How does a helical binder hold on to a surface where leucine and proline lie among serines, amides and charged side chains? It has to cover the nonpolar groups without depriving the polar ones of partners. That is the problem posed by this site on a MarR-family DNA-binding transcriptional regulator from Megamonas.

Target sequence: MLVPDTMRLGQLIYEINKKMIARQNNNLVSLGVTVQQALVIAYLDKSKDKKVTQRMIEIGLNNTNPTVTNIIKSMMSKNLIYKIQDKVDKRKYYLYLTPLGLSIASECAKRMEATDIAAYKNLTEEELKTLRVLLEKVEF

The starting minibinder has 65 residues and presents two helices: SLEDEYAKAFAEFKKAAKKKFKEYDKAQEDGDDELTKKVAKEISELIKSFAKIQKDFKRRLKALQ

Backbone model:
Amino acid sequence: MLVPDTMRLGQLIYEINKKMIARQNNNLVSLGVTVQQALVIAYLDKSKDKKVTQRMIEIGLNNTNPTVTNIIKSMMSKNLIYKIQDKVDKRKYYLYLTPLGLSIASECAKRMEATDIAAYKNLTEEELKTLRVLLEKVEF
Amino acid sequence: SLEDEYAKAFAEFKKAAKKKFKEYDKAQEDGDDELTKKVAKEISELIKSFAKIQKDFKRRLKALQ
């Protein structure tokens, strides 16, 4: 190790995130989705009361345009979502869950939550509260 | 109608999926890893089967228009 633990915190966060993504994907595989696709499903399911654009998903998931575009293309090929062009403004498209996407949304959310809970089971409630506060102070 | 046929297939899929999700939860609670894997595979097959029905419905609907 070339540097003290403080400078390697970014690597620790990266390693934890990578492990969490792998566990989430593993627990979602039987539903035919990745964790990123499950997050889009959850966002659309939570947002049924409004017309959702790709831009809103980019902001809501804090992801770049090219990454979200590829996620959407993959989800459309899996028949999880579809898009409808705005009848007035032809430059706008809205995204919706298909019946398949809608039918698995609750199970996606449940499995993501269970995986998250299991990952932090060795932390007390106070430790989790403190960790959340500290992580929220990190800015880029 | 085509729409009625699809609605019936979707209702059947939702019922079957709910049952399998409960079986999956039970197998996990019991710590039965072999049953958990078996039910997970059955869920995957059920989803793939309905995805094919959904794709076929979309194709047939477009052919009528």
């Amino acid at each position: 190790m070339l540097v003290p633990d403080t400078m390697r915190l970014g690597q620790l966060i990266y390693e934890i995130n990578k492990k969490m993504i792998a566990r989430q994907n593993n627990n979602l595989v039987s539903l035919g989705v990745t964790v990123q696709q499950a997050l889009v499903i959850a966002y659309l399911d939570k947002s049924k009361d409004k017309k959702v654009t790709q831009r809103m998903i980019e902001i809501g998931l804090n992801n770049t345009n090219p990454t979200v575009t590829n996620i959407i293309k993959s989800m459309m090929s899996k028949n999880l979502i579809y898009k409808i062009q705005d009848k007035v403004d032809k430059r706008k498209y809205y995204l919706y869950l298909t019946p398949l996407g809608l039918s698995i949304a609750s199970e996606c959310a449940k499995r993501m939550e269970a995986t998250d809970i299991a990952a932090y089971k060795n932390l007390t409630e106070e430790e989790l509260k403190t960790l959340r506060v500290l992580l929220e102070k990190v800015e880029f | 109608s085509l729409e009625d046929e699809y609605a019936k297939a979707f209702a059947e899929f939702k019922k079957a999926a709910k049952k399998k999700f409960k079986e999956y939860d039970k197998a996990q609670e019991d710590g039965d890893d072999e049953l958990t894997k078996k039910v997970a595979k059955e869920i995957s097959e059920l989803i793939k089967s309905f995805a094919k029905i959904q794709k076929d419905f979309k194709r047939r609907l477009k052919a009528l228009q």

Every structure here is computed, and the effect of each replacement is inferred from a model's assessment of the interface, not measured. Each candidate is made from, and compared with, the best design so far, called the template.

## Asparagine at 25

Problem: What happens when p.Asp25Asn removes a negative charge from the binder's first helix?

Solution: The replacement is predicted to diminish binding. Asp25 forms a salt bridge with target Lys110, although it also lies near the like-charged target Glu107. The attraction may outweigh the repulsion, but the candidate cannot be placed reliably enough to tell. Asp25 stays.

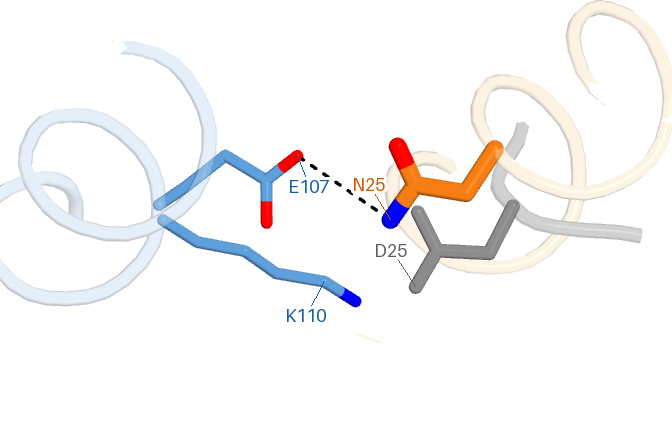
The p.Asp25Asn replacement, with the old side chain gray, the new one orange, and target Glu107 and Lys110 blue. Only one of the repeated predictions is pictured each time, with dashes for its possible hydrogen bonds; the text counts only contacts that most of the models share.

## Leucine at 17

Problem: How does the first helix take a larger nonpolar side chain, p.Ala17Leu?

Solution: It is predicted to boost binding greatly. Alanine makes no consistent contact, whereas leucine reaches target Ser103, probably filling space that a methyl group leaves empty. Although binder Tyr6 loosens its contact with target Pro99, this candidate becomes the template.

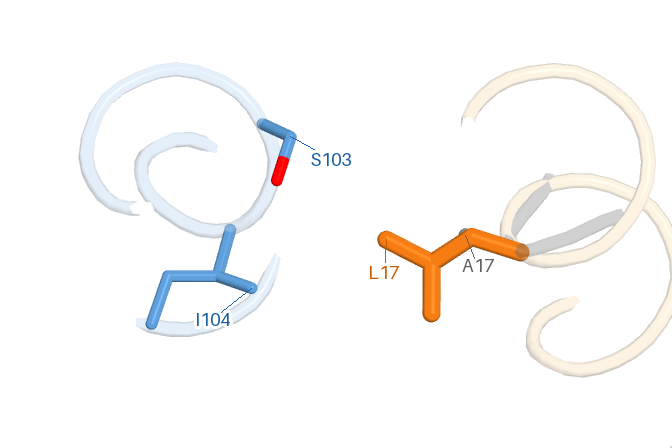
The p.Ala17Leu replacement beside target Ser103 and Ile104.

## Asparagine at 21

Problem: One turn along, what follows from trading a ring for a small amide, p.Phe21Asn?

Solution: Predicted binding diminishes sharply. Phe21 lies against target Leu31 and Glu107, and a short polar group presumably cannot cover the same surface. The candidate's own placement is uncertain, and the template keeps Phe21.

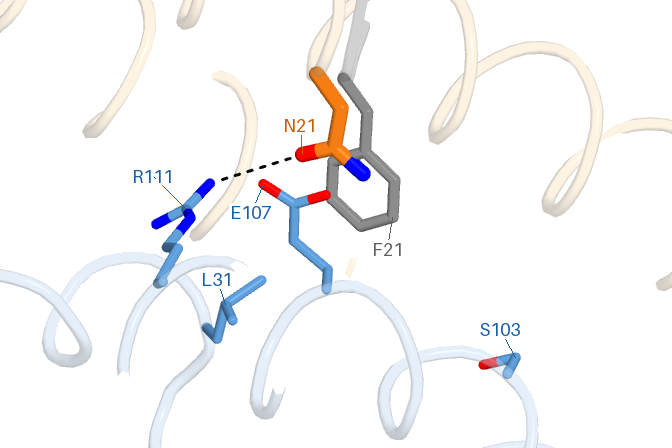
The p.Phe21Asn replacement among target Leu31, Ser103, Glu107 and Arg111.

## Phenylalanine at 6

Problem: Does removing one hydroxyl early in the first helix, p.Tyr6Phe, matter?

Solution: Yes, it is predicted to boost binding. Tyrosine only grazes target Pro99, while phenylalanine settles against it, a plausible match of two nonpolar rings. Binder Phe50 also gains contact with Pro99, and binder Gln54 with target Thr98. Phe6 is carried forward.

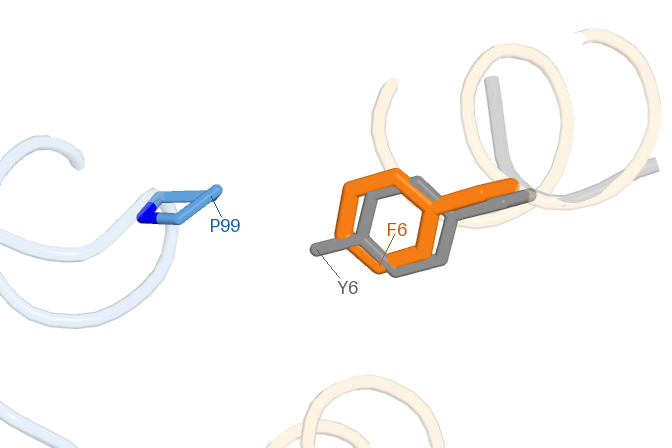
The p.Tyr6Phe replacement next to target Pro99.

## Tyrosine at 47

Problem: On the second helix, what does the aromatic replacement p.Ile47Tyr do?

Solution: It is expected to diminish binding greatly. Ile47 nestles against target Leu31 and Leu100, where tyrosine may be too long or too polar. No dependable model of this complex is available to check that idea. Ile47 remains.

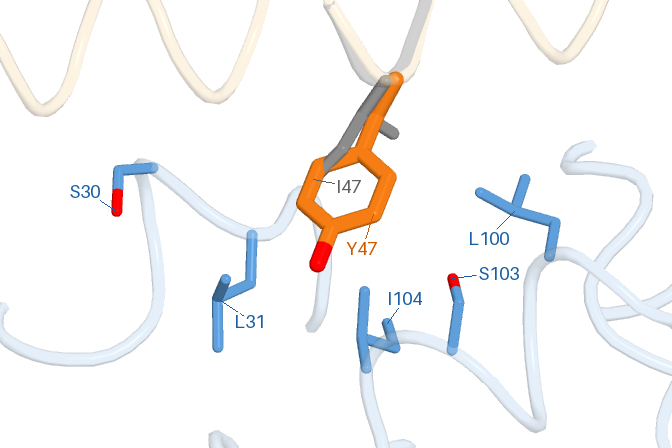
The p.Ile47Tyr candidate laid onto the earlier design's pose, near target Leu31 and Leu100.

## Phenylalanine at 17

Problem: What if position 17 grows again, through p.Leu17Phe?

Solution: Binding is predicted to diminish steeply, so Leu17 stays. Leucine rests on target Ser103, but the phenylalanine candidate has no trustworthy bound arrangement. Since both alanine and phenylalanine trail leucine, the space seems to suit a medium-sized side chain.

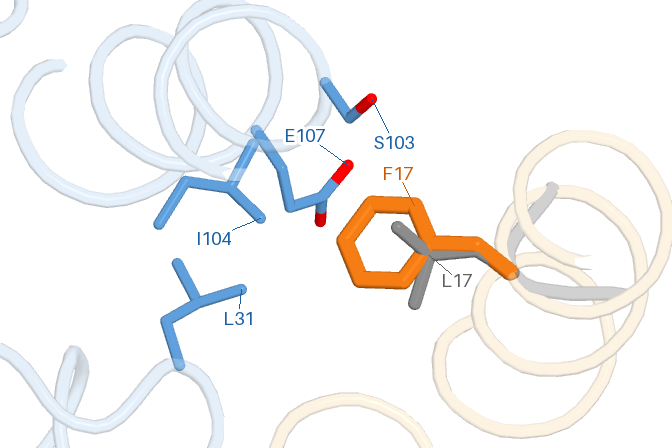
The p.Leu17Phe replacement with target Leu31, Ser103, Ile104 and Glu107.

## Glutamine at 17, tyrosine at 58

Problem: How does p.Leu17Gln fare together with p.Lys58Tyr on the second helix?

Solution: Predicted binding is essentially unchanged, and the template stands. Gln17 still touches target Ser103 and adds a hydrogen bond to it. Lys58 skims target Tyr82, whereas Tyr58 leans on target Pro99. Binder Phe10 gains contact with Ser103, and binder Phe50 leaves Pro99. The replacements may each be neutral, or they may cancel.

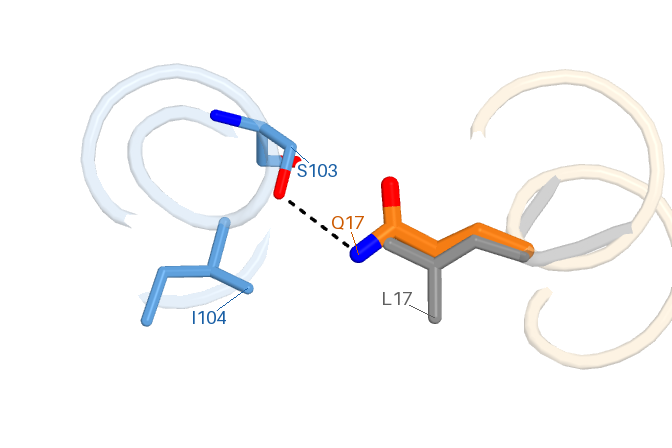
The p.Leu17Gln replacement beside target Ser103 and Ile104.

## Tryptophans at 25 and 54

Problem: What comes of placing a large ring on each helix, with p.Asp25Trp and p.Gln54Trp?

Solution: The pair is predicted to diminish binding greatly and is dropped. Trp25 hydrogen-bonds to target Glu107 and spreads over it and target Lys110, Arg111 and Ala114, but the salt bridge is gone. Gln54 hydrogen-bonds to target Thr98 and the backbone of target Asn79 and Leu100; Trp54 merely rests on Asn79, Thr98 and Pro99. Binder Phe50 also leaves Pro99. Broader contact apparently does not repay the lost polar pairings.

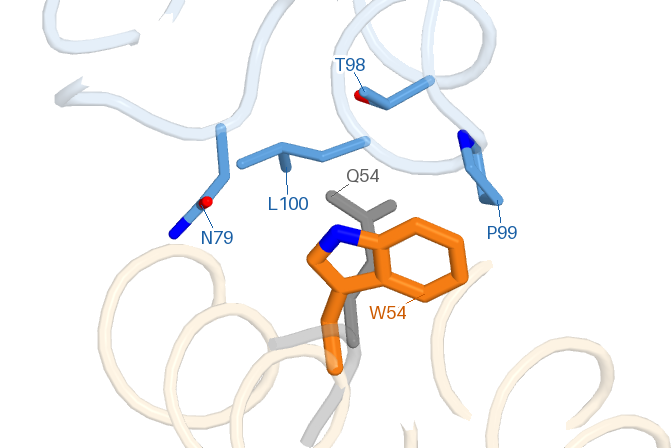
The p.Gln54Trp replacement among target Asn79, Thr98, Pro99 and Leu100.

## Glutamine at 21, tyrosine at 47

Problem: How does p.Ile47Tyr behave when combined with p.Phe21Gln?

Solution: Computed binding diminishes sharply, and neither is kept. Both original side chains touch target Leu31, so the pair probably disrupts a shared nonpolar patch. The new contacts are too uncertain to describe.

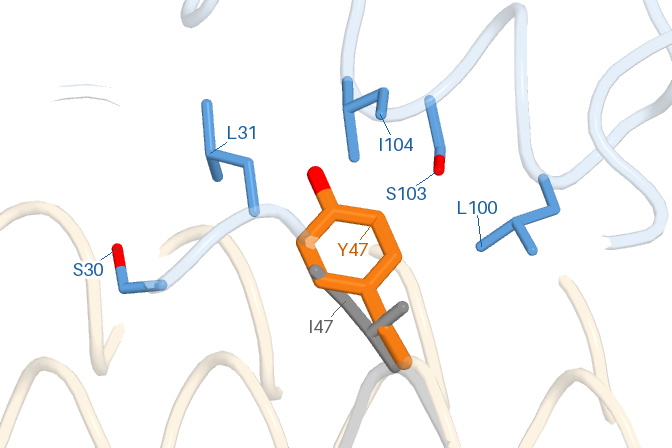
The p.Ile47Tyr replacement near target Leu31 and Leu100, with this candidate overlaid on the earlier design's pose.

## Tyrosine at 25

Problem: What does a ring at position 25 do on its own, as in p.Asp25Tyr?

Solution: It is predicted to diminish binding. Tyrosine hydrogen-bonds to target Glu107 and lies along it and target Lys110, but cannot form a salt bridge. Asparagine also falls short here, which suggests that the charge itself is useful. Asp25 is retained.

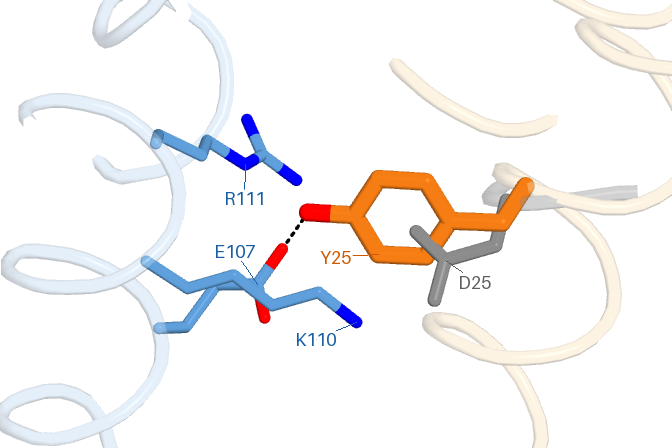
The p.Asp25Tyr replacement facing target Glu107, Lys110 and Arg111.

## Isoleucine at 21, arginine at 51

Problem: What results from p.Phe21Ile on the first helix with p.Ala51Arg on the second?

Solution: Together they diminish predicted binding, leaving the template as it is. Ile21 keeps contact with target Glu107 but misses target Leu31. Ala51 only brushes target Asn79 and Leu100, while Arg51 lies against Leu100 and target Lys78, hydrogen-bonding to the latter's backbone. The loss at Leu31 may outweigh those gains.

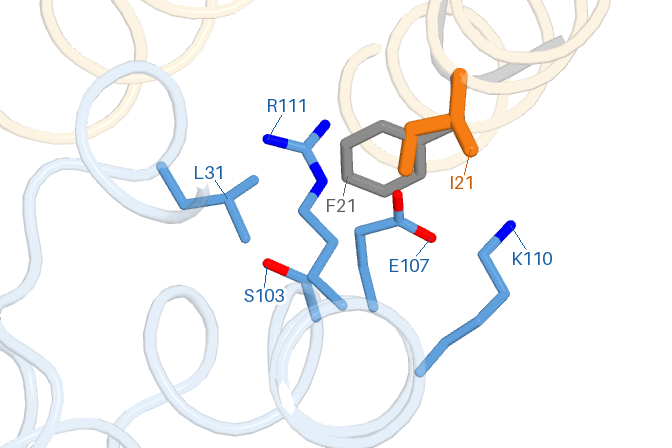
The p.Phe21Ile replacement with target Leu31, Glu107 and their neighbours.

## Valine at 6, leucine at 21

Problem: Can aliphatic side chains stand in for rings, with p.Phe6Val and p.Phe21Leu?

Solution: This candidate is predicted to diminish binding greatly and is set aside. Val6 no longer holds target Pro99, and Leu21 touches target Glu107 without reaching Leu31. Binder Phe50 leaves Pro99, and binder Gln54 loses its hydrogen bonds to target Asn79 and Thr98. A new backbone hydrogen bond between binder Ser44 and target Ser30 evidently cannot compensate.

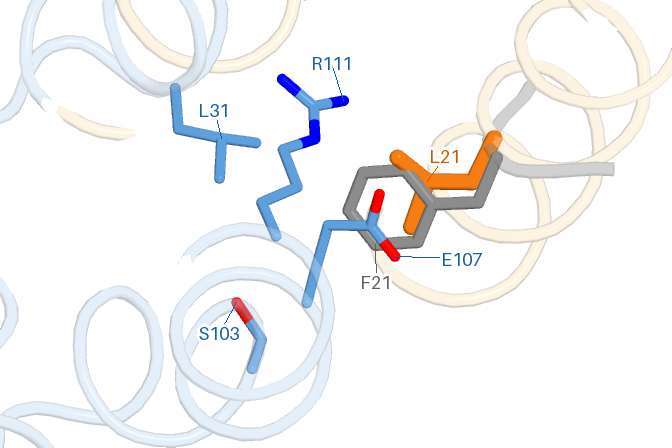
The p.Phe21Leu replacement among target Leu31, Ser103, Glu107 and Arg111.

## Tyrosine at 10, glycine at 40

Problem: What if p.Phe10Tyr adds a hydroxyl to the first helix while p.Ala40Gly takes a methyl from the second?

Solution: The combination is predicted to boost binding, and both enter the template. Tyr10 keeps the ring's contact with target Pro99 and adds a hydrogen bond to its backbone. Position 40 hardly meets target Ser30 either way, but binder Ser44 gains a backbone hydrogen bond to that serine, while binder Phe50 leaves Pro99. Either replacement, or both, could be responsible.

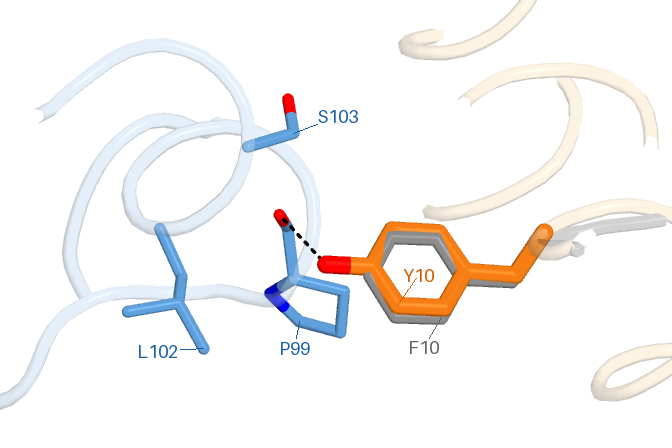
The p.Phe10Tyr replacement beside target Pro99, Leu102 and Ser103.

## Alanine at 40, glutamate at 54

Problem: How does the second helix respond to the reversal p.Gly40Ala alongside p.Gln54Glu?

Solution: Binding is predicted to diminish, so Gly40 and Gln54 stay. Ala40, like glycine, only grazes target Ser30. Glu54 touches target Asn79 and Pro99, and both it and binder Lys58 hydrogen-bond to Asn79, but glutamine's bonds to target Thr98 and the target backbone disappear. Glutamate lacks the amide's hydrogen-bond donor, a plausible cause, though Ala40 may contribute.

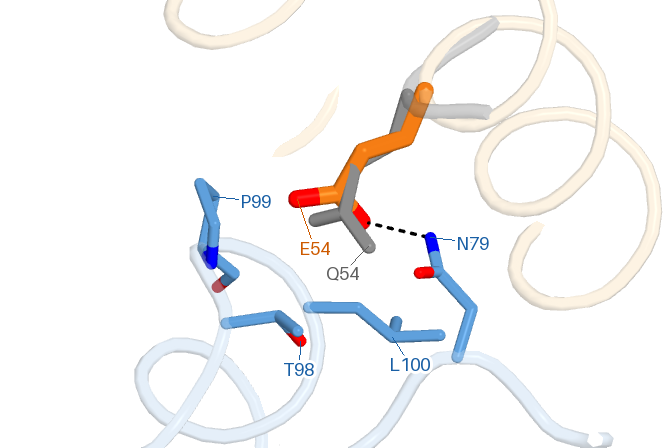
The p.Gln54Glu replacement among target Asn79, Thr98, Pro99 and Leu100.

## Aspartate at 6

Problem: What is the effect of a charge at position 6, from p.Phe6Asp?

Solution: Modelled binding diminishes greatly. Aspartate, like valine, fails to maintain the ring's contact with target Pro99, probably for lack of a broad nonpolar face. Binder Gln54 loses its bonds to target Asn79 and Thr98, and binder Ile43 leaves target Ser30, although binder Lys58 gains a hydrogen bond to Asn79. Phe6 stays.

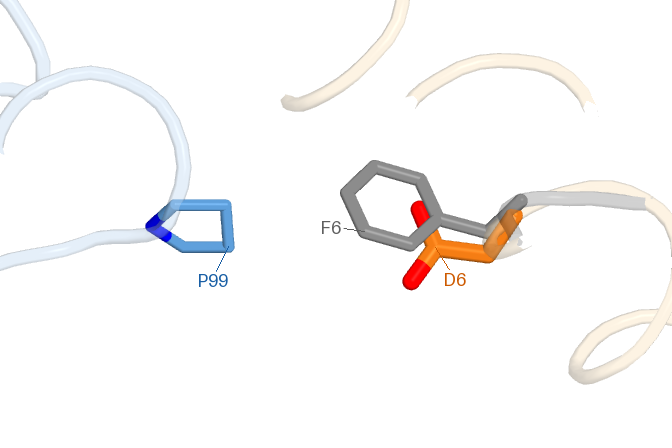
The p.Phe6Asp replacement next to target Pro99.

## Histidine at 13

Problem: Does a smaller, polar ring on the first helix, p.Phe13His, change anything?

Solution: Predicted binding holds about level, and the template keeps Phe13. Contact with target Leu100 gives way to a hydrogen bond with target Ser103. Binder Ser44 gains a hydrogen bond to the backbone of target Ser30, and binder Phe50 returns to target Pro99. The exchanges appear to balance.

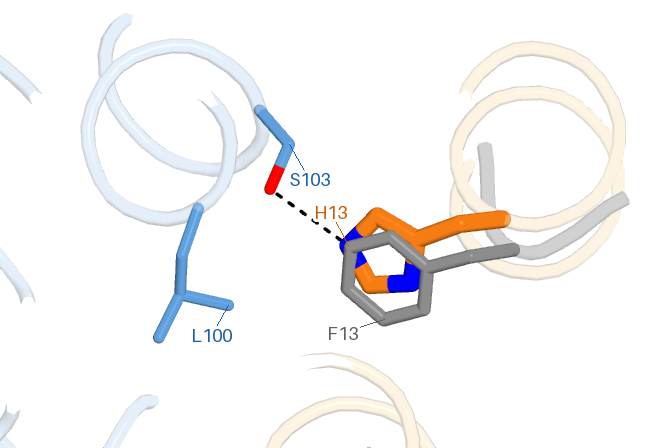
The p.Phe13His replacement with target Leu100 and Ser103.

## What the target asks of a binder

The best design carries p.Tyr6Phe, p.Phe10Tyr, p.Ala17Leu and p.Ala40Gly, which together are predicted to boost binding greatly over the start, with a confidently modelled interface.

Its sequence is: SLEDEFAKAYAEFKKALKKKFKEYDKAQEDGDDELTKKVGKEISELIKSFAKIQKDFKRRLKALQ

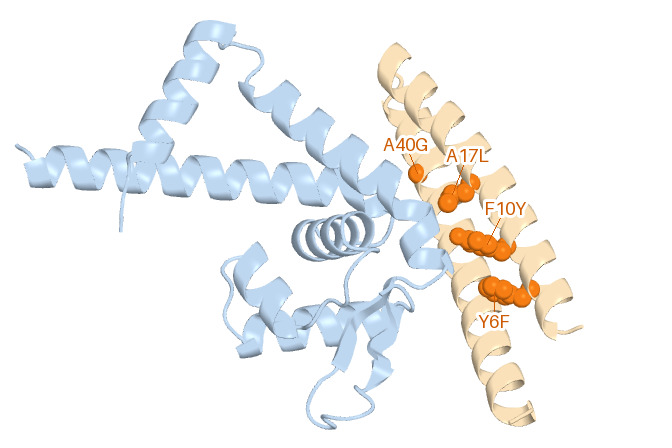
The whole final complex, with the target pale blue, the binder pale orange, and side chains that differ from the start as orange spheres.

The predictions favor a well-fitted nonpolar core. Binder Phe6 and Tyr10 cover target Pro99, binder Phe21 reaches target Leu31, and binder Ile47 spans Leu31 and target Leu100, which binder Phe13 and Phe50 also touch. A medium-sized side chain such as Leu17 suits the space beside target Ser103.

Around that core, they favor specific polar partners: binder Asp25 for target Lys110 and, on evidence from paired replacements only, binder Gln54 for target Thr98 and nearby backbone, and the Tyr10 hydroxyl for the Pro99 backbone. Histidine is tolerated at binder position 13, as is glutamine at 17 when accompanied by Tyr58.

On the binder, the predictions argue against giving up the rings at 6 and 21, introducing bulky rings at 17 or 47, and trading the charge at 25 for a larger contact surface.